Designing a nanobody against a plasmid stabilization protein

The target is a plasmid stabilization protein from Betaproteobacteria: MSLFDVQILPDAEAEIGAIYLWYFERNPQAAIAFRDEALSSMDDLAESAGKWREDDDGTRRRLLRHFPYTVFYEVDQRTVIVLAVAHNRRAPGYWRGR

The starting nanobody, numbered sequentially rather than by an antibody scheme: QVQLVESGGGLVQAGGSLRLSCAASGFTISGSFIWWYRQAPGKEREWVAAINDDGSRTWYADSVKGRFTISRDNAKNTVYLQMNSLKPEDTAVYYCNVFIIGGGGSLKDYWGQGTQVTVSA

Predicted structure:
């Protein structure tokens, strides 16, 4: 039993899907690796979401190890809410206007 | 409950053909990408083919290009893998897989139980 339930907002699901498609169009093996790392990151959040530093607005982040993307999330009791999955060069907080 | 069930496997001679089916229940495939993977004994599971949500785009591993065709029938909630010109090295358990089922609120890896394909020389 994990410490946290991980819930992914619809827009964050769409972002993951778009990244996956983008990699498939260029290199299907890279797309599969991205998918595997995204799945592993959600498992990590389910086990240890509270260990990363919180930004000023309550947002936390987890960088992917092998891809230039960051998972942005918040923690509400025992729920992790994944807000966005975005390229590292994108401005933090962009999801509030989307 | 999300389920994927593969069928259509069997024993076939080299050069022959098989058509695999992946029937989905508990969700509609119309919003999902579907993958076929295979796993030979003692080897890692490897990707074979993929199809996007509306079927307008397909992708294939180099080892199967020109021989395998992935397709979908959203009305039957089913994905197919047509395998032609089969070789002994295609022998494996074949799995279908979905990664995102749209609006589910979670990122989960759903797999069927697999169907055995055996290609004899």
């Amino acid at each position: 039993m994990s410490l946290f339930d991980v819930q992914i907002l619809p827009d964050a699901e769409a972002e993951i899907g778009a990244i996956y498609l983008w990699y498939f169009e260029r290199n299907p093996q890279a797309a599969i690796a991205f998918r595997d790392e995204a799945l592993s990151s959600m498992d990590d959040l389910a086990e240890s979401a509270g260990k990363w530093r919180e930004d000023d607005d309550g947002t936390r982040r987890r960088l992917l190890r092998h891809f230039p993307y960051t998972v942005f999330y918040e923690v509400d009791q025992r729920t992790v809410i994944v807000l966005a999955v975005a390229h590292n060069r994108r401005a933090p907080g962009y999801w509030r206007g989307r | 409950q999300v389920q994927l069930v593969e069928s259509g496997g069997g024993l076939v001679q080299a050069g022959g053909s098989l058509r695999l089916s992946c029937a989905a229940s508990g969700f509609t495939i119309s919003g999902s990408f579907i993958w076929w993977y295979r796993q030979a004994p003692g080897k890692e599971r490897e990707w074979v083919a993929a199809i996007n949500d509306d079927g307008s785009r397909t992708w294939y591993a180099d080892s199967v290009k020109g021989r395998f065709t992935i397709s979908r029938d959203n009305a039957k909630n089913t994905v197919y893998l047509q395998m032609n010109s089969l070789k002994p090295e295609d022998t494996a358990v074949y799995y279908c897989n979905v990664f995102i089922i749209g609006g589910g609120g979670s990122l989960k890896d759903y797999w069927g139980q697999g169907t055995q394909v055996t290609v004899s020389a």

All structures and outcomes here are computed predictions, and none has been verified by measurement.

1. Q: Tell me plainly, does Phe33Trp in CDR1 help or harm the binder? A: It helps predicted binding greatly, and this variant becomes the working design. Phenylalanine rests against the target's Leu21, whereas tryptophan also reaches Phe24 and Glu25. Covering more of this largely hydrophobic helix face probably outweighs the loss of hydrogen bonds from the binder's Trp35 and Asn97.

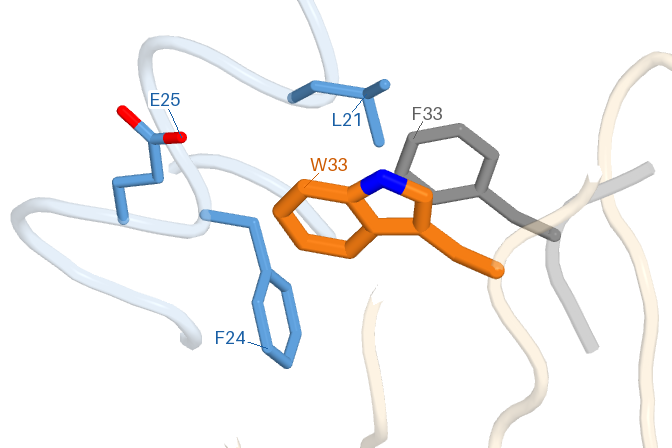
Phe33Trp beside target Leu21, Phe24 and Glu25, with the old side chain gray, the new one orange and the target's residues blue. Here and below, any dashes link polar atoms that lie close in one sampled model; the discussion ignores those that don't recur across predictions.

2. Q: Is the binder improved by Trp35Met, also in CDR1? A: It appears not; predicted binding worsens sharply. Methionine keeps the target's Tyr20 and Phe24 but gives up Leu21, and the binder's Phe99 comes away from target Ile16. A flexible, unbranched chain may support this patch poorly. Trp35 stays.

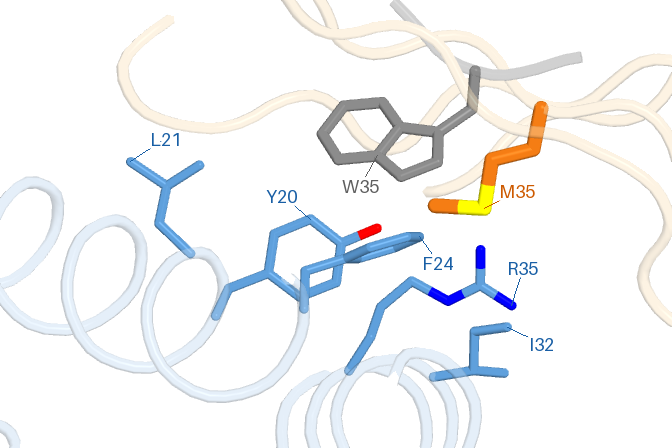
Trp35Met among target Tyr20, Leu21, Phe24, Ile32 and Arg35.

3. Q: Any binding benefit from Gly105Tyr in CDR3? A: None; it is a predicted liability. The glycine forms a backbone-to-backbone hydrogen bond with Ile8, in a strand of the target. Tyrosine loses that bond and only grazes target Glu13, suggesting that the loop shifts without finding a useful place for the ring.

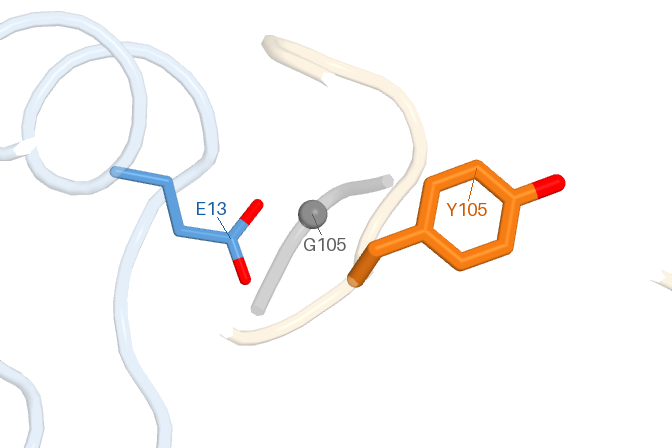
Gly105Tyr near target Glu13, with the old binder overlaid on the new pose.

4. Q: Would Trp33Phe in CDR1, together with Leu107Phe in CDR3, make a better or a worse binder? A: A far worse one, by prediction. The model cannot place this variant reliably, so its contacts are unknown. It gives up both the tryptophan's broad coverage and a leucine nestled among the target's Ile8, Ile16, Ala38, Leu39 and Met42. A rigid ring may fit that pocket badly, but the two mutations arrive together and neither can take all the blame.

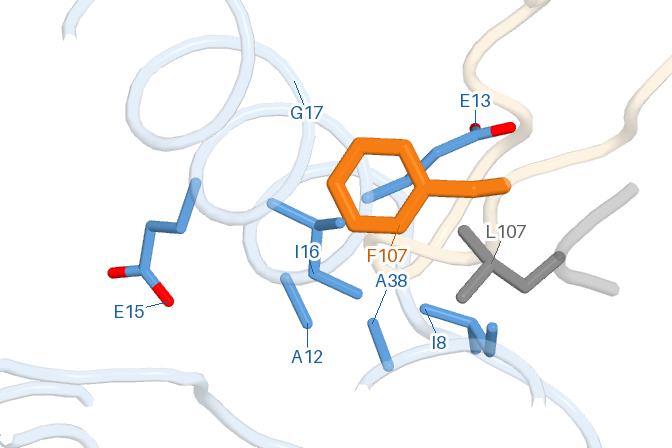
Leu107Phe overlaid on the earlier pose, near target Ile8, Glu13, Ile16 and Ala38.

5. Q: In what direction, if any, would Leu107Tyr move binding? A: Downward, in the model. Tyrosine still meets the target's Ile8 and Leu39, and its backbone hydrogen-bonds to Glu13, but it loses Ile16, Ala38 and Met42. The flat, polar-tipped ring seems unable to settle where the branched leucine does.

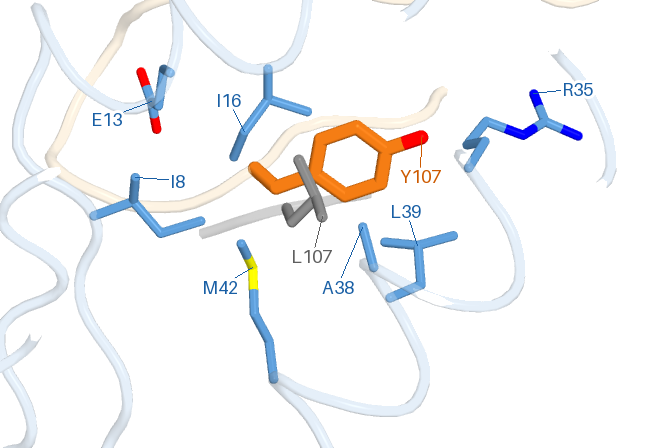
Leu107Tyr with target Ile8, Ile16, Ala38, Leu39 and Met42.

6. Q: Does Gly102His in CDR3 help or harm? A: It harms predicted binding. Either residue merely brushes the target's Glu13, and the binder's Ile100 loses its contact there. The contacts explain little; perhaps the loop needs glycine's flexibility at this point.

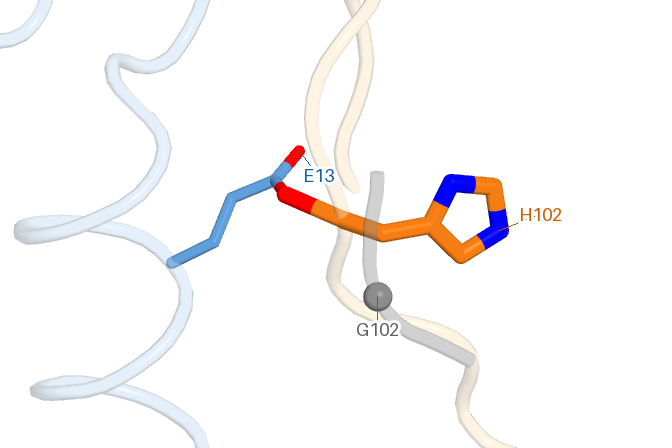
Gly102His beside target Glu13.

7. Q: Is the binder improved by Leu107Val? A: It appears not; modelled binding worsens. All of leucine's hydrophobic contacts disappear, leaving a backbone hydrogen bond to the target's Glu13. Valine is greasy too, but it is a carbon shorter and probably cannot reach into the pocket.

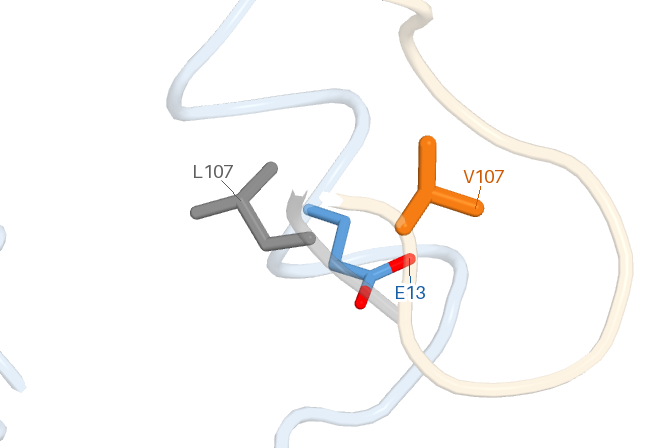
Leu107Val near target Glu13, with the old binder overlaid on the new pose.

8. Q: Any benefit from Asn97Phe, at the base of CDR3? A: None; it is a severe predicted liability, and no dependable binding arrangement emerges. The asparagine only skims the target's Arg35 in the working design, though it hydrogen-bonds to it in the starting one. A bulky nonpolar ring might crowd that arginine while offering it no such bond.

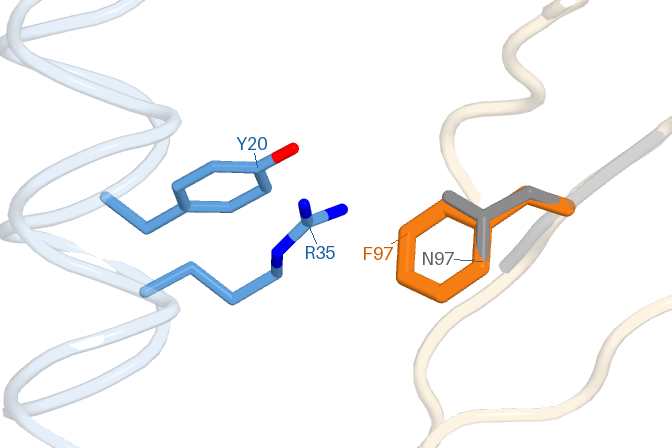
Asn97Phe overlaid on the earlier pose, beside target Tyr20 and Arg35.

9. Q: Could you assess whether Asp109Gly, late in CDR3, makes a better or a worse binder? A: A much worse one is expected, and the model finds no convincing way to dock it. The aspartate forms a salt bridge with the target's Arg35. Glycine leaves no side chain to meet the arginine and may also loosen the loop, so this variant cannot tell us whether the charge itself matters.

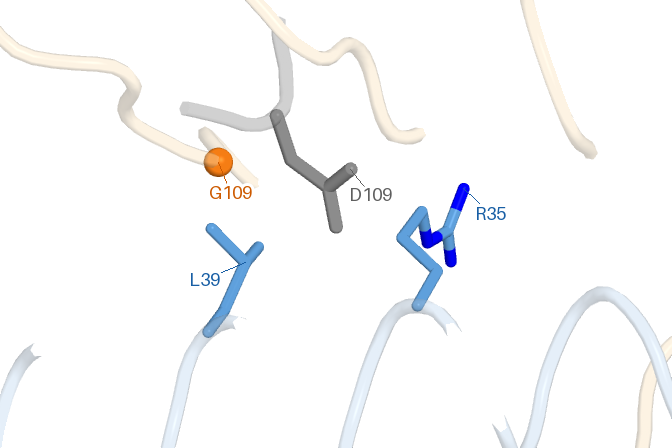
Asp109Gly beside target Arg35 and Leu39.

10. Q: Which way, if any, would Gly104Ile in CDR3 move binding? A: Downward, as computed. Glycine's backbone hydrogen bond to the target's Glu13 vanishes, and isoleucine finds no lasting partner. The binder's Phe99 also loses target Ile16 and Leu39. A stiff, branched residue probably bends the loop into a less useful shape.

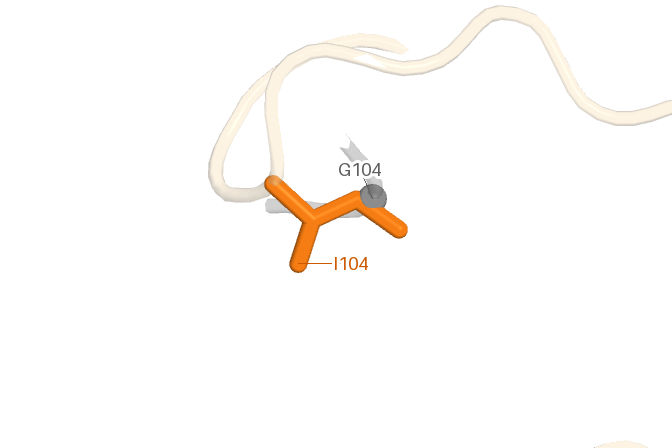
Gly104Ile with the old binder overlaid on the new pose and no target residue close enough to draw.

11. Q: Plainly, does Ile100Val in CDR3 help or harm? A: Neither, really; predicted binding is about the same. Isoleucine leans on the target's Glu13 and Ile16, while the shorter valine hardly reaches Glu13. A regained hydrogen bond between binder Trp35 and target Tyr20 may compensate. The working design keeps Ile100.

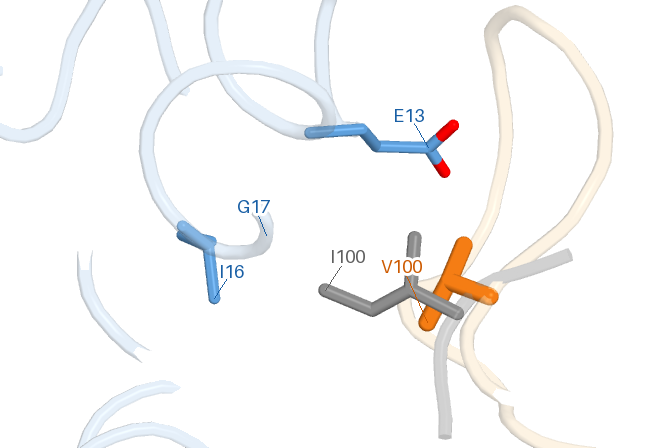
Ile100Val near target Glu13, Ile16 and Gly17.

12. Q: Is the binder improved by Trp35Leu in CDR1? A: It appears so; predicted binding improves, and this becomes the working design. Leucine gives up the target's Tyr20 and Leu21, keeps Phe24 and adds Ile32. Its neighbors fill in: binder Trp33 takes up Tyr20, while binder Trp59 meets Leu21 and hydrogen-bonds to the backbone of Phe24. Since methionine is also smaller than tryptophan yet fares badly, leucine's branched shape probably matters more than the space freed.

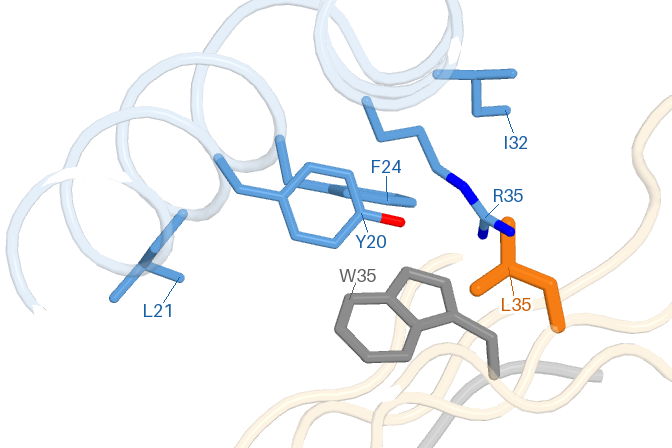
Trp35Leu among target Tyr20, Leu21, Phe24, Ile32 and Arg35.

13. Q: Any binding benefit from Leu107His? A: None; the model makes it a liability. Leucine's contacts with the target's Ile8, Ile16, Ala38 and Leu39 go, and histidine holds nothing consistently. The binder's Gly105 and Ser106 lose backbone hydrogen bonds too, which suggests that leucine anchors this whole stretch and a polar ring cannot.

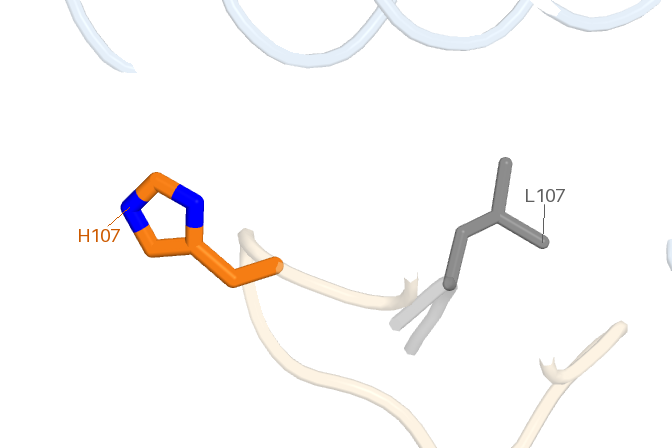
Leu107His with the old binder overlaid on the new pose and no target residue close enough to draw.

14. Q: Would Gly105His make a better or a worse binder? A: Neither; predicted binding stays comparable, and Gly105 is retained. Histidine surrenders glycine's backbone bonds to the target's Ile8 and Glu13 and makes only glancing contacts. However, binder Ser106 now pairs its backbone with target Val6, and binder Gly104 bonds to Glu13. The loop apparently finds another grip on the strand, which it does not with tyrosine in the earlier design.

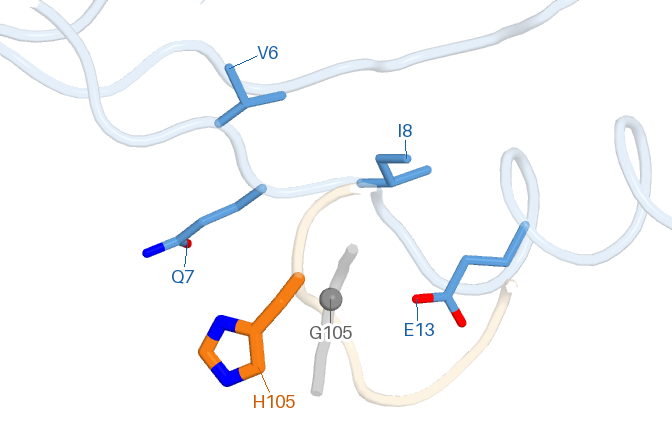
Gly105His alongside target Val6, Gln7, Ile8 and Glu13.

15. Q: In what direction would Trp33Phe alone move binding, now that the binder has Leu35? A: Downward, by prediction. Phenylalanine keeps the target's Leu21 and Phe24 but falls short of Tyr20, and binder Trp59 slips off Leu21. As in the first variant, the larger ring seems better suited to spanning this helix face.

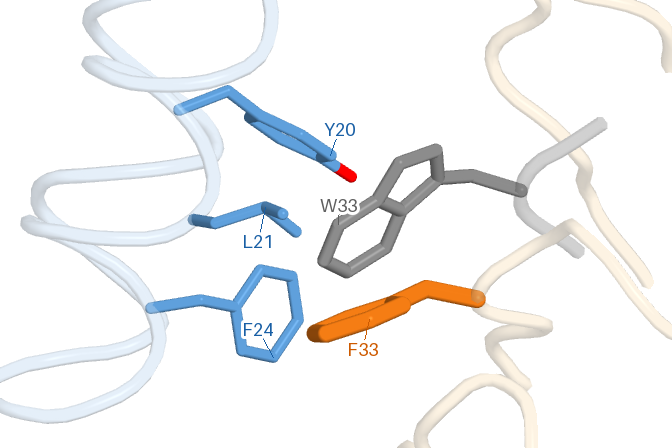
Trp33Phe against target Tyr20, Leu21 and Phe24.

16. Q: Does Trp33Lys in CDR1, combined with Phe99Pro in CDR3, help or harm? A: It harms predicted binding badly. Lysine gains a salt bridge to the target's Glu25 and keeps Leu21 and Phe24, but loses Tyr20. Proline retains Tyr20 while dropping phenylalanine's contacts with target Arg35 and Leu39. The new charge pair seems poor payment for two aromatic rings, although we cannot divide the loss between the mutations.

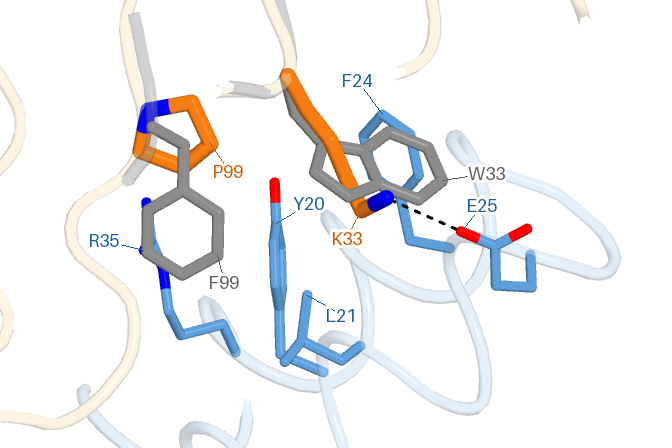
Trp33Lys and Phe99Pro near target Tyr20, Phe24, Glu25 and Arg35, with the old binder overlaid on the new pose.

17. Q: Is the binder improved by Phe99Trp? A: It appears not; computed binding worsens. Tryptophan keeps the target's Tyr20, Arg35 and Leu39 and even adds Ile16 and Ala38. Yet binder Ile101 loses Ile16, and binder Trp59 loses target Leu21. The bigger ring may displace its neighbors, so touching more of the target need not mean fitting it better.

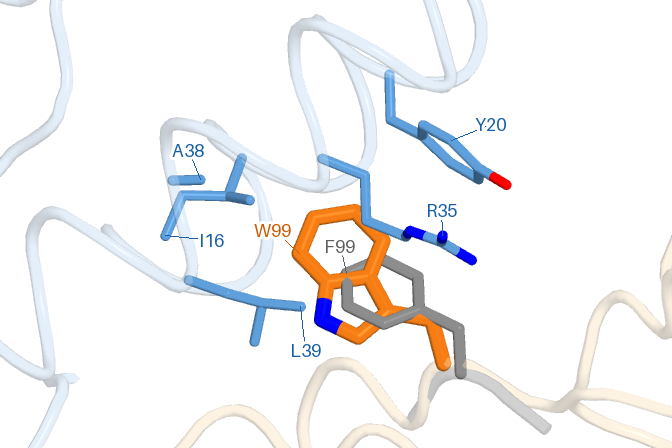
Phe99Trp among target Ile16, Tyr20, Arg35, Ala38 and Leu39.

18. Q: Any benefit from Asn52Ala in CDR2 together with Asp109Ile in CDR3? A: Yes, a predicted benefit, and both join the working design. Position 52 has no persistent contact before or after. Isoleucine trades the salt bridge with the target's Arg35 for nonpolar contact with it and still meets Leu39, while binder Tyr37 regains a hydrogen bond to Arg35. Set beside the glycine variant, this suggests that position 109 needs a side chain more than a charge. Neither mutation is tested alone, so the credit belongs to the pair.

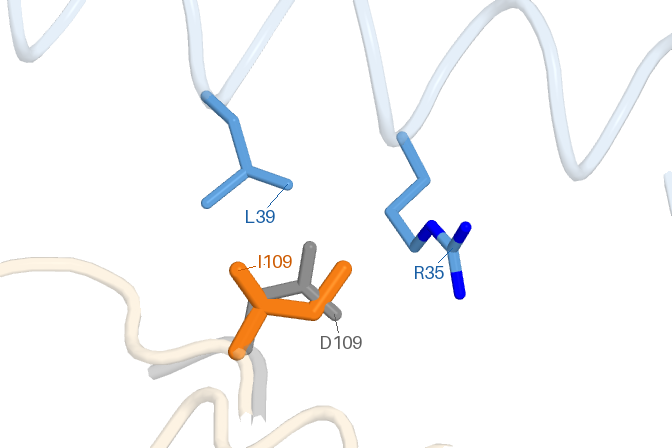
Asp109Ile beside target Arg35 and Leu39.

The best design carries Phe33Trp, Trp35Leu, Asn52Ala and Asp109Ile. It is predicted to bind far better than the starting nanobody, with a confidently modelled interface.

Its sequence is: QVQLVESGGGLVQAGGSLRLSCAASGFTISGSWILWYRQAPGKEREWVAAIADDGSRTWYADSVKGRFTISRDNAKNTVYLQMNSLKPEDTAVYYCNVFIIGGGGSLKIYWGQGTQVTVSA

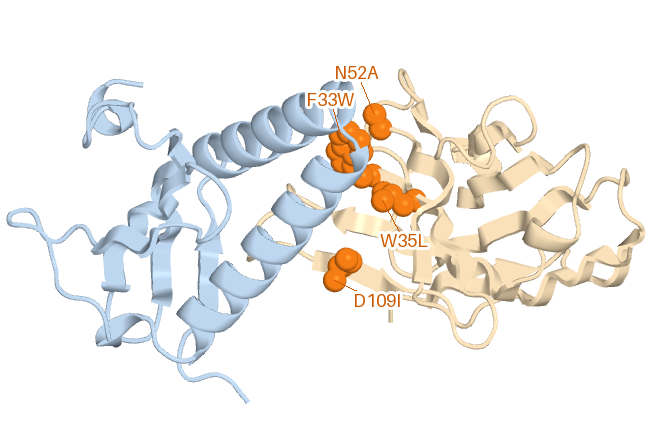
The final complex, with the target pale blue, the binder pale orange and the side chains that differ from the start as orange spheres.

So what does this target want from a binder? The predictions favor hydrophobic cover for its Tyr20, Leu21, Phe24, Pro28 and Ile32, supplied by a broad tryptophan at binder position 33, a branched leucine at 35, and the untested Trp47 and Trp59. In CDR3, they favor phenylalanine at 99 and leucine at 107, the latter filling the pocket of target Ile8, Ile16, Ala38, Leu39 and Met42. The target's Arg35 is best served by hydrogen bonds from binder Tyr37 and Asn97 and a substantial side chain at 109, where isoleucine works alongside Ala52. Glycines at binder positions 102, 104 and 105 probably let the loop's backbone reach the target's Glu13 and its strand from Val6 to Ile8, though histidine is tolerated at 105.

The predictions weigh against rings or a shorter chain at binder position 107, a smaller ring at 33, methionine at 35, phenylalanine at 97, tryptophan at 99, tyrosine at 105, glycine at 109, and bulk at 102 or 104. Throughout, they favor side chains that match the local shape and leave their neighbors well seated.